Researcher: How does a small protein grip a site that mixes an exposed strand, oily side chains and a helix dotted with charges? That is the problem posed by our target, a STAS domain-containing protein from Aeromicrobium.

The target sequence is: MQTDFQFSCDPPLAQVRIFGELDPSTTAHLADVLECLATRGCTRVEVDVEEVTYVDESNLRVLRDEQLRLRARGGDLEVVGDSDYHRVVARRAGCADLFPSSLAEDAEPWEGVGS

The starting binder, an 89-residue minibinder, is: ERRRDRRALRRLRRALRRQDDGGTVRIKIEVARETAQRIFREIVRELLDQLDKGDEGALVTVRVPVQDDDTVVLWVRFTQRRRRRRRRR

The two are predicted to dock like this:
């Protein structure tokens, strides 16, 4: 199993794109990336999970905890590229508010324009 | 103890300096499982230091070993835009 972290930091903005699986073996690595970004002044972080094929509760908690931490400092962590799968796992893990679209409950269906 | 780790980090730093005028760095770092998290963190820090000179993203691959493997392979791929650290633009 391989997990790729792609990231950039242009303070205060950062982008992280993750490929592959987020399981318990990646929890510390994900936390390290986020911590390093915050330490360098990247307090507004975008995390793209479109290419994440598996995610567990512990990695979702890392994202949620960093989101809360950054919000307390006037920043944010926003997750983008989430799928129905990611949202289902997040609801079961008690992290549903990590994905604002799950709170809005499909306010704009994804198949609208491209018909 | 940590001699292999320091050598690997020196290789990374040297490779990143060579690509200071732009291009892609690709390097394979093999570390013991016990030190992989610390070395990963040092790699992330080093890559972020280089990003201050440009706006390209960095790609770090963490290969999680099979159960009997005590070596973790970290693939580092770093792409930097050409010389974007001008003093005045």
């Amino acid at each position: 199993m391989q997990t790729d972290f792609q990231f950039s930091c242009d303070p205060p903005l950062a982008q992280v794109r993750i490929f592959g699986e987020l399981d318990p073996s990646t929890t510390a690595h994900l936390a390290d990336v986020l911590e390093c970004l915050a330490t360098r002044g990247c307090t507004r972080v975008e995390v793209d999970v479109e290419e994440v094929t598996y995610v567990d509760e512990s990695n979702l908690r890392v994202l949620r905890d960093e989101q809360l931490r950054l919000r307390a400092r006037g920043g944010d962590l926003e997750v983008v590229g989430d799928s129905d799968y990611h949202r289902v796992v997040a609801r079961r893990a008690g992290c549903a508010d990590l994905f604002p679209s799950s709170l809005a409950e499909d306010a704009e269906p994804w198949e609208g324009v491209g018909s | 103890e940590r001699r292999r780790d320091r050598r690997a980090l020196r290789r990374l730093r040297r490779a990143l300096r060579r690509q200071d005028d732009g291009g892609t760095v690709r390097i394979k770092i093999e570390v013991a499982r016990e030190t992989a998290q610390r070395i990963f963190r040092e790699i992330v820090r080093e890559l972020l230091d280089q990003l201050d000179k440009g706006d390209e993203g960095a790609l770090v691959t963490v290969r999680v070993p099979v159960q009997d493997d005590d070596t973790v392979v970290l693939w580092v791929r770093f792409t930097q835009r050409r010389r974007r650290r001008r003093r005045r633009r």

Modeller: It has to supply backbone hydrogen bonds, nonpolar cover and complementary charges at once. Here the binder's second strand pairs with the target's first, and its second helix lies against the target's helix. Every structure and effect we discuss is predicted, with no measurements behind it. Each step edits the parent, the best design so far. Residues are the binder's unless we call them the target's.

Researcher: We begin on the strand with L59->T and V60->I. L59 touches target D4 and Q6, while V60 pairs its backbone with target F5 and rests on target F7. Is this variant predicted to bind worse than the starting design?

Modeller: No, better, so it becomes the parent. T59 keeps only target Q6, and I60 keeps target F7 but loses the backbone bond. L47 and L51 also leave that ring. Fewer contacts hardly explain a gain, though threonine's branched side chain may suit a strand.

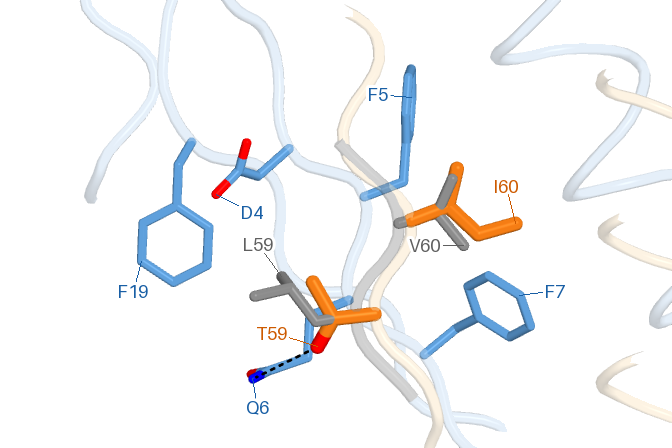
V60->I and L59->T near target D4, F5, Q6 and F7, with old side chains gray, new ones orange and target residues blue. The close-ups each come from a single predicted structure, whose polar contacts are dashed; only those that persist from model to model count as bonds in the text.

Researcher: Next are D52->E in the helix and G57->K in the following loop, neither with a steady target contact in the parent. Do they improve or worsen predicted binding?

Modeller: They improve it, and both stay. E52 still has no partner, but K57 lies against target Q6. L47, L51 and A58 gain contact with target F7 as I60 loses it. Better enclosure of that ring may help, but neither edit can take sole credit.

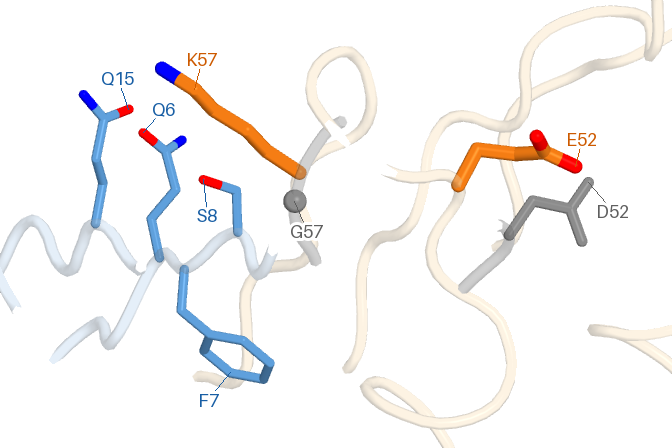
G57->K and D52->E with target Q6, F7 and S8.

Researcher: Take E56->Q and A58->L in that loop. E56 grazes target F7 and S8, and A58 both touches target F7 and bonds to its backbone. Is modelled binding worse or better?

Modeller: Much worse. Q56 only brushes target S8. L58 keeps alanine's contacts, but L47 and L51 lose target F7 while I60 regains it. The extra bulk may crowd the helix away, though the lost charge could also matter.

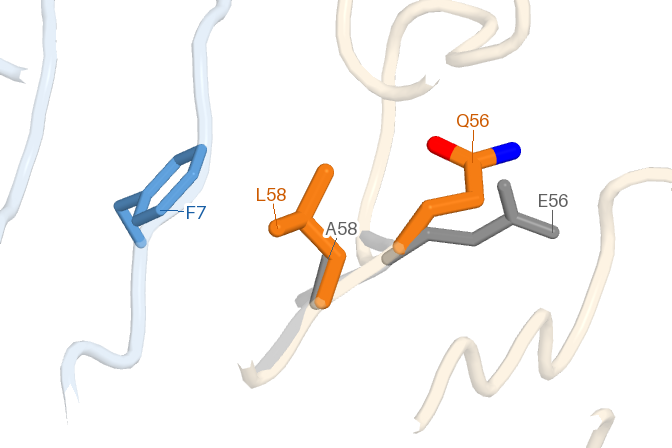
A58->L and E56->Q beside target F7.

Researcher: Now Q37->P and V62->I. Q37, in the helix, touches target A28. V62, on the strand, pairs with target T3 and touches target H29. Is the variant expected to hold on as well as the parent?

Modeller: No, less well. The binder shifts, with P37 on target H29, I62 pairing with target F5 and I60 with target F7. V44 loses target V33, and L47 and L51 lose target F7. The new pairing may not repay that lost packing, and either edit could be responsible.

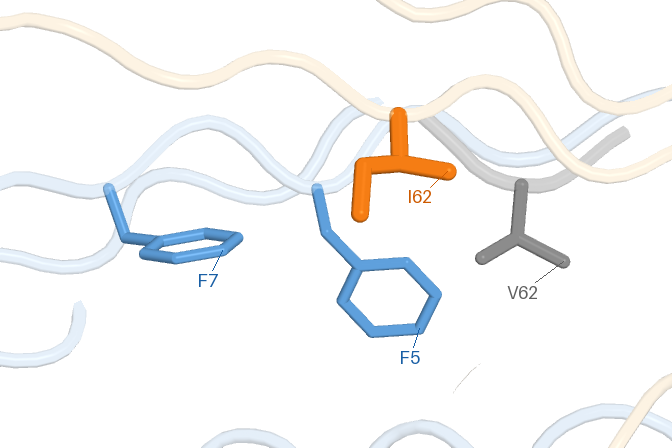
V62->I with target F5 and F7, the old binder overlaid on the new pose.

Researcher: Rate L51->Y with V64->S: helps, hurts or neutral? L51, in the helix, touches target F7 and S8. V64, on the strand, pairs with target M1 and contacts it and target S25.

Modeller: Predicted neutral, so the parent stays. Y51 touches target S8 and C9 and makes hydrogen bonds to target F7 and R40. S64 keeps only the backbone pairing. Gains at one position may offset losses at the other.

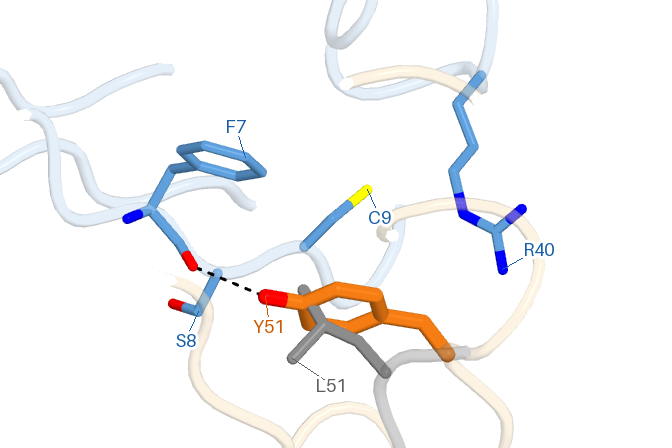
L51->Y among target F7, S8, C9 and R40.

Researcher: How would L47->Y, L51->K and V64->E change the modelled interaction? L47, in the helix, rests on target F7, L51 on target F7 and S8, and V64 on target M1 and S25.

Modeller: They would weaken it greatly. Y47 still reaches target F7, but K51 merely grazes target C9, and E64 retains only its backbone bond. Replacing two nonpolar groups with charges plausibly costs packing and makes water harder to shed, although the tyrosine may contribute.

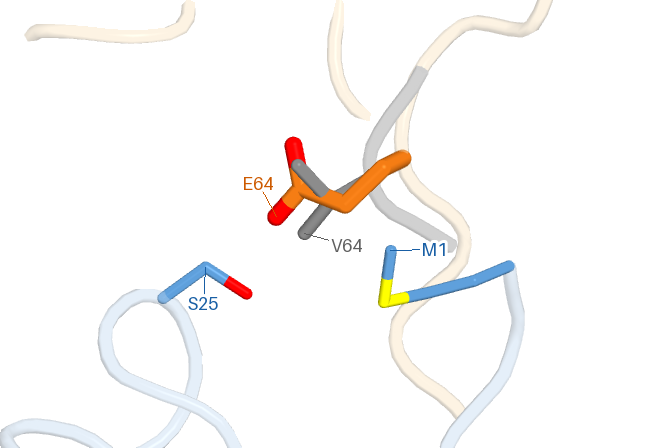
V64->E near target M1 and S25.

Researcher: Consider L51->I and A58->T, where both old residues contact target F7 and A58 bonds to its backbone. Is this variant computed to bind worse than the parent?

Modeller: Yes, worse. Both replacements barely reach that ring, and the backbone bond disappears. Side chains that branch right next to the backbone may fit this corner poorly.

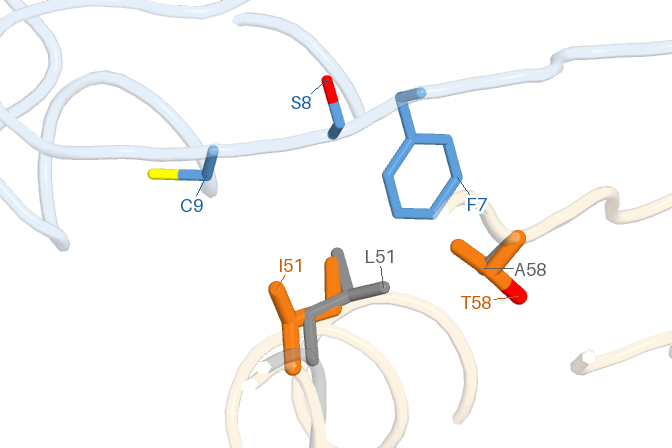
L51->I and A58->T near target F7, S8 and C9.

Researcher: Then L48->M and R63->Q. L48, in the helix, contacts target F7, C36, L37 and R40, with a backbone hydrogen bond to the last. R63, on the strand, skims target M1 and Q2. Does predicted binding improve or worsen?

Modeller: Neither, and the parent is retained. M48 covers the same residues without the hydrogen bond, Q63 remains peripheral, and E52 gains a salt bridge to target R40. Flexible, nonpolar methionine seems a fair substitute for leucine.

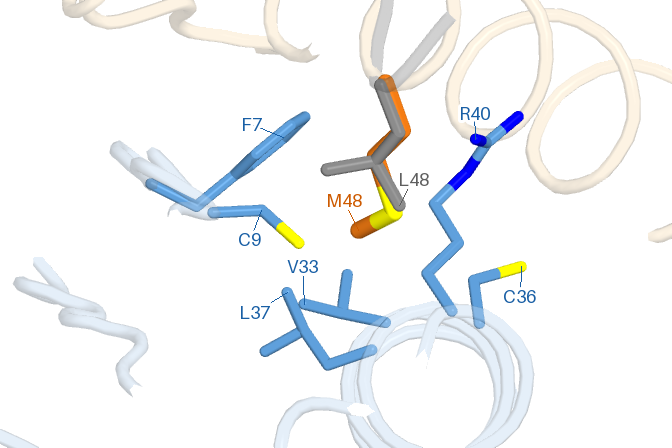
L48->M among target F7, C36, L37 and R40.

Researcher: What about F40->Y and K57->D? F40, in the helix, sits against target F5, H29, D32 and V33, and K57 against target Q6. Is modelled binding worse or better?

Modeller: Far worse. The pose moves, Y40 loses target F5, D57 has no steady partner, and A58 loses its backbone bond. A hydroxyl may be unwelcome in that largely nonpolar pocket, or the new acid may be repelled by this acidic target.

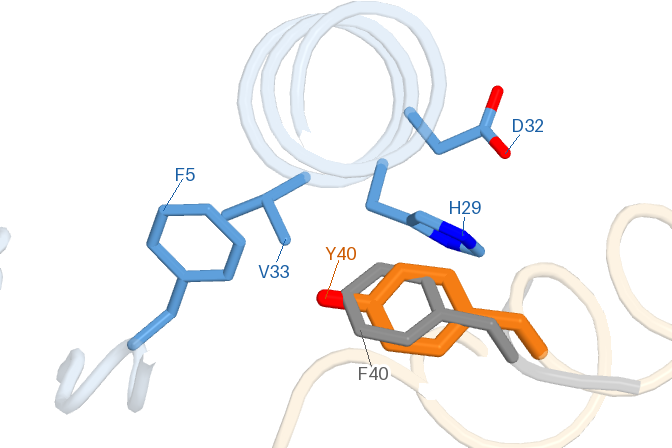
F40->Y with target F5, H29, D32 and V33.

Researcher: With E56->V and K57->Y, we replace a light touch on target F7 and S8 and the contact with target Q6. Should the variant hold on as well in the model?

Modeller: No, it holds less well. V56 grazes target S8, and Y57 settles there instead of on target Q6. L51 loses target F7. This loop may prefer its polar residues, though the two effects cannot be separated.

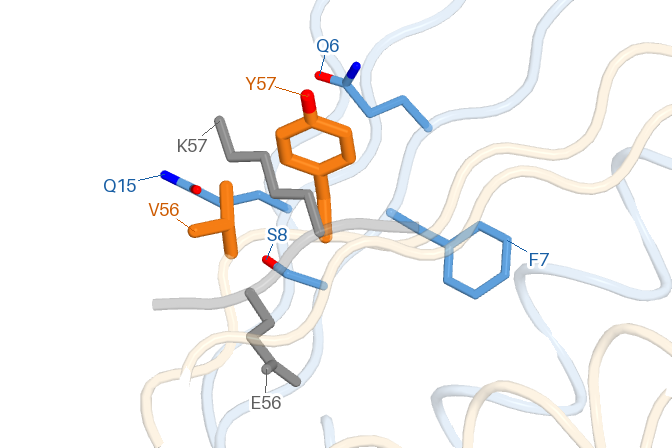
K57->Y and E56->V near target Q6, F7 and S8.

Researcher: Rate K53->R, A58->M and R63->I together. K53, in the helix, touches target D10, A58 pairs with target F7, and R63 skims target M1 and Q2.

Modeller: They are predicted to hurt. R53 loses target D10, while I63 contacts target Q2. M58 keeps its backbone bond, but L47 and L51 leave target F7, as they did with leucine at 58. That suggests limited room, although no larger residue there is tried alone.

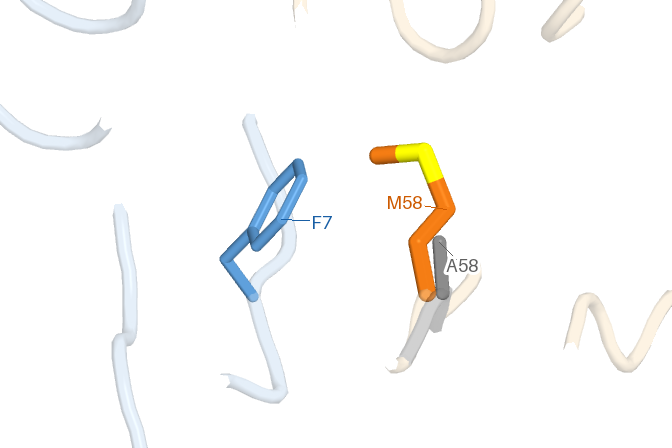
A58->M beside target F7.

Researcher: How would R41->G, R45->K and D49->M in the helix change the computed interaction? R41 lies against target D32, R45 brushes target C36, and D49 forms a salt bridge with target R40.

Modeller: They would weaken it. G41 scarcely touches the target and M49 loses the bridge, although K45 contacts target C36 and E52 picks up target R40. Losing charges that complement the target probably costs something, and glycine may loosen the helix.

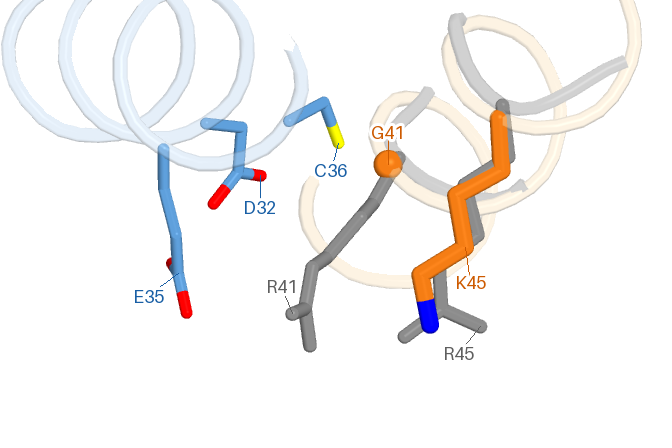
R41->G and R45->K opposite target D32, E35 and C36.

Researcher: Next, Q37->P with P65->E and V66->E on the strand. Q37 touches target A28, P65 has no steady contact, and V66 grazes target M1. Is predicted binding worse than the parent's?

Modeller: No, it is better, and this becomes the parent. P37 contacts target A28 and H29, and E65 stays peripheral. E66 pairs with target M1 and hydrogen-bonds to target S25. The strand slides by two residues, so I60 pairs with target F7 and V62 with target F5. E52 bridges to target R40, while L47 and L51 leave target F7.

The earlier Q37->P variant slid similarly yet fared worse, so the new strand residues may be what makes this pose pay. Removing proline at 65 also restores a backbone NH, which suits a sheet.

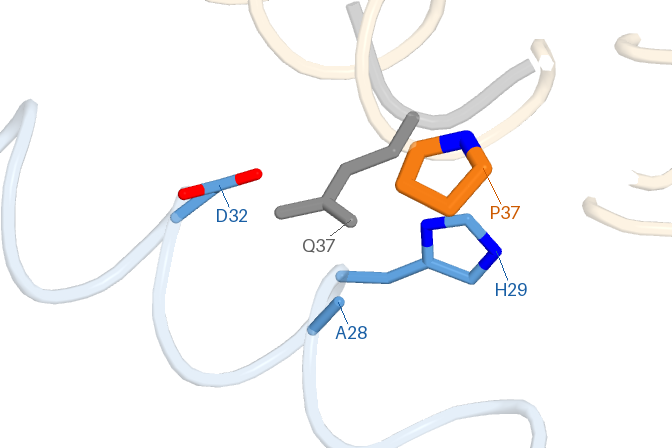
Q37->P near target A28, H29 and D32.

Researcher: Now R14->E, V62->I and L74->Q. V62 pairs with target F5, while R14 in the first helix and L74 in the third strand have no steady target contact. Do these improve or worsen expected binding?

Modeller: They worsen it. I62 keeps the pairing and adds target F7, and the other two remain off the interface. Contacts do not explain the loss, which might arise within the binder's own fold.

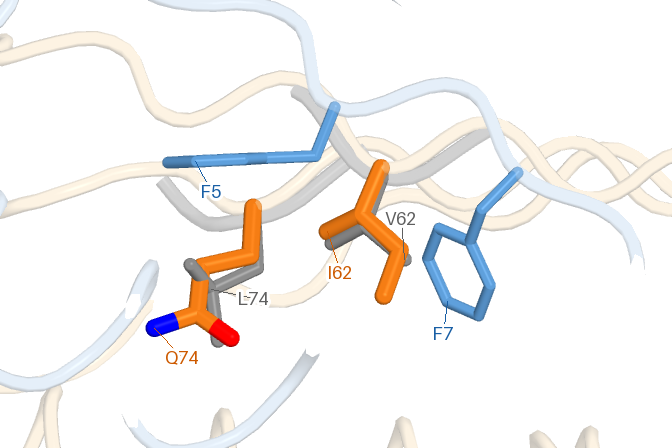
V62->I and L74->Q, with target F5 and F7.

Researcher: And R45->E with L74->Q? R45 rests on target C36, and L74 is away from the interface. Is modelled binding worse or better?

Modeller: Worse. E45 keeps target C36 and adds a backbone hydrogen bond to target R40, but V64 loses target F5. L74->Q appears in both of these losses, making it a suspect, though the charge reversal could matter too.

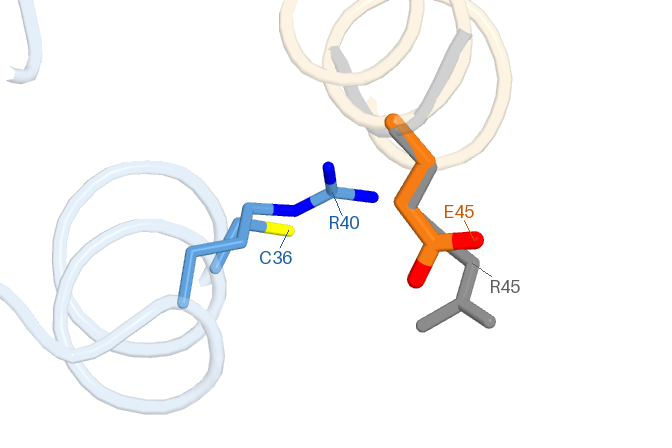
R45->E near target C36 and R40.

Researcher: Take R41->K and K57->G. R41 now forms salt bridges with target D32 and E35, and K57 only brushes target D10. Is the variant predicted to hold on as well?

Modeller: Yes, about as well, so the parent stands. K41 keeps both bridges and touches target C36, while G57 has no steady contact. Either positive side chain seems adequate at 41, and 57 appears dispensable in this pose.

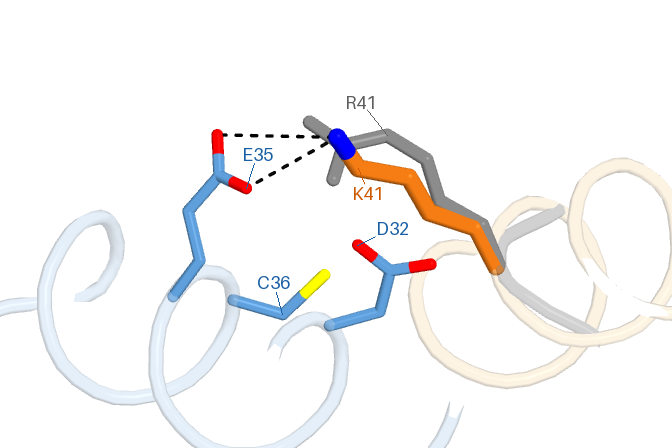
R41->K facing target D32, E35 and C36.

Researcher: Rate L48->F with E52->D. L48 contacts target F7, C36, L37 and R40, and E52 bridges to that arginine.

Modeller: They hurt predicted binding. F48 keeps those contacts and adds target C9, and D52 keeps the bridge, but R41 loses its bridge to target E35. A rigid ring or a shorter acid may nudge the helix out of position.

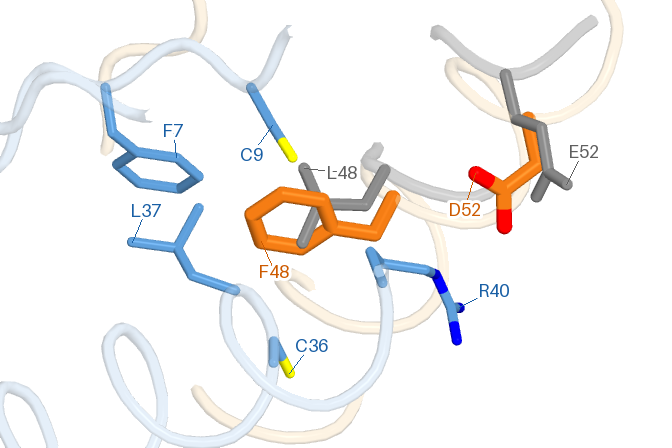
L48->F and E52->D among target F7, C9, C36, L37 and R40.

Researcher: Which design comes out best overall?

Modeller: The one carrying Q37->P, D52->E, G57->K, L59->T, V60->I, P65->E and V66->E. It is predicted to bind far better than the start, with a confidently modelled interface.

Its sequence is: ERRRDRRALRRLRRALRRQDDGGTVRIKIEVARETAPRIFREIVRELLDQLEKGDEKATITVRVEEQDDDTVVLWVRFTQRRRRRRRRR

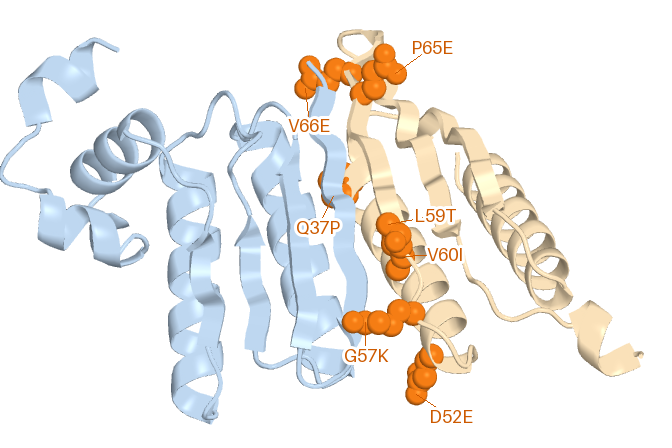
The final complex, with the target pale blue, the binder pale orange and changed side chains as orange spheres.

Researcher: What does this target want from a binder?

Modeller: The predictions favor an extended strand pairing, with I60, V62, V64 and E66 bonded to the backbone of target F7, F5, T3 and M1, and E66 also reaching target S25. Alongside it, F40, V44 and L48 provide nonpolar cover for target F5, F7, V33, C36 and L37, and P37 sits against target A28 and H29. At the rim, they favor arginine or lysine at 41 for target D32 and E35, and acids at 49 and 52 for target R40.

They argue against enlarging A58 or V62, tyrosine at 40, phenylalanine at 48, lysine at 51 and glutamine at 74. Those warnings are tentative, since each edit comes with others and several apply to the earlier pose.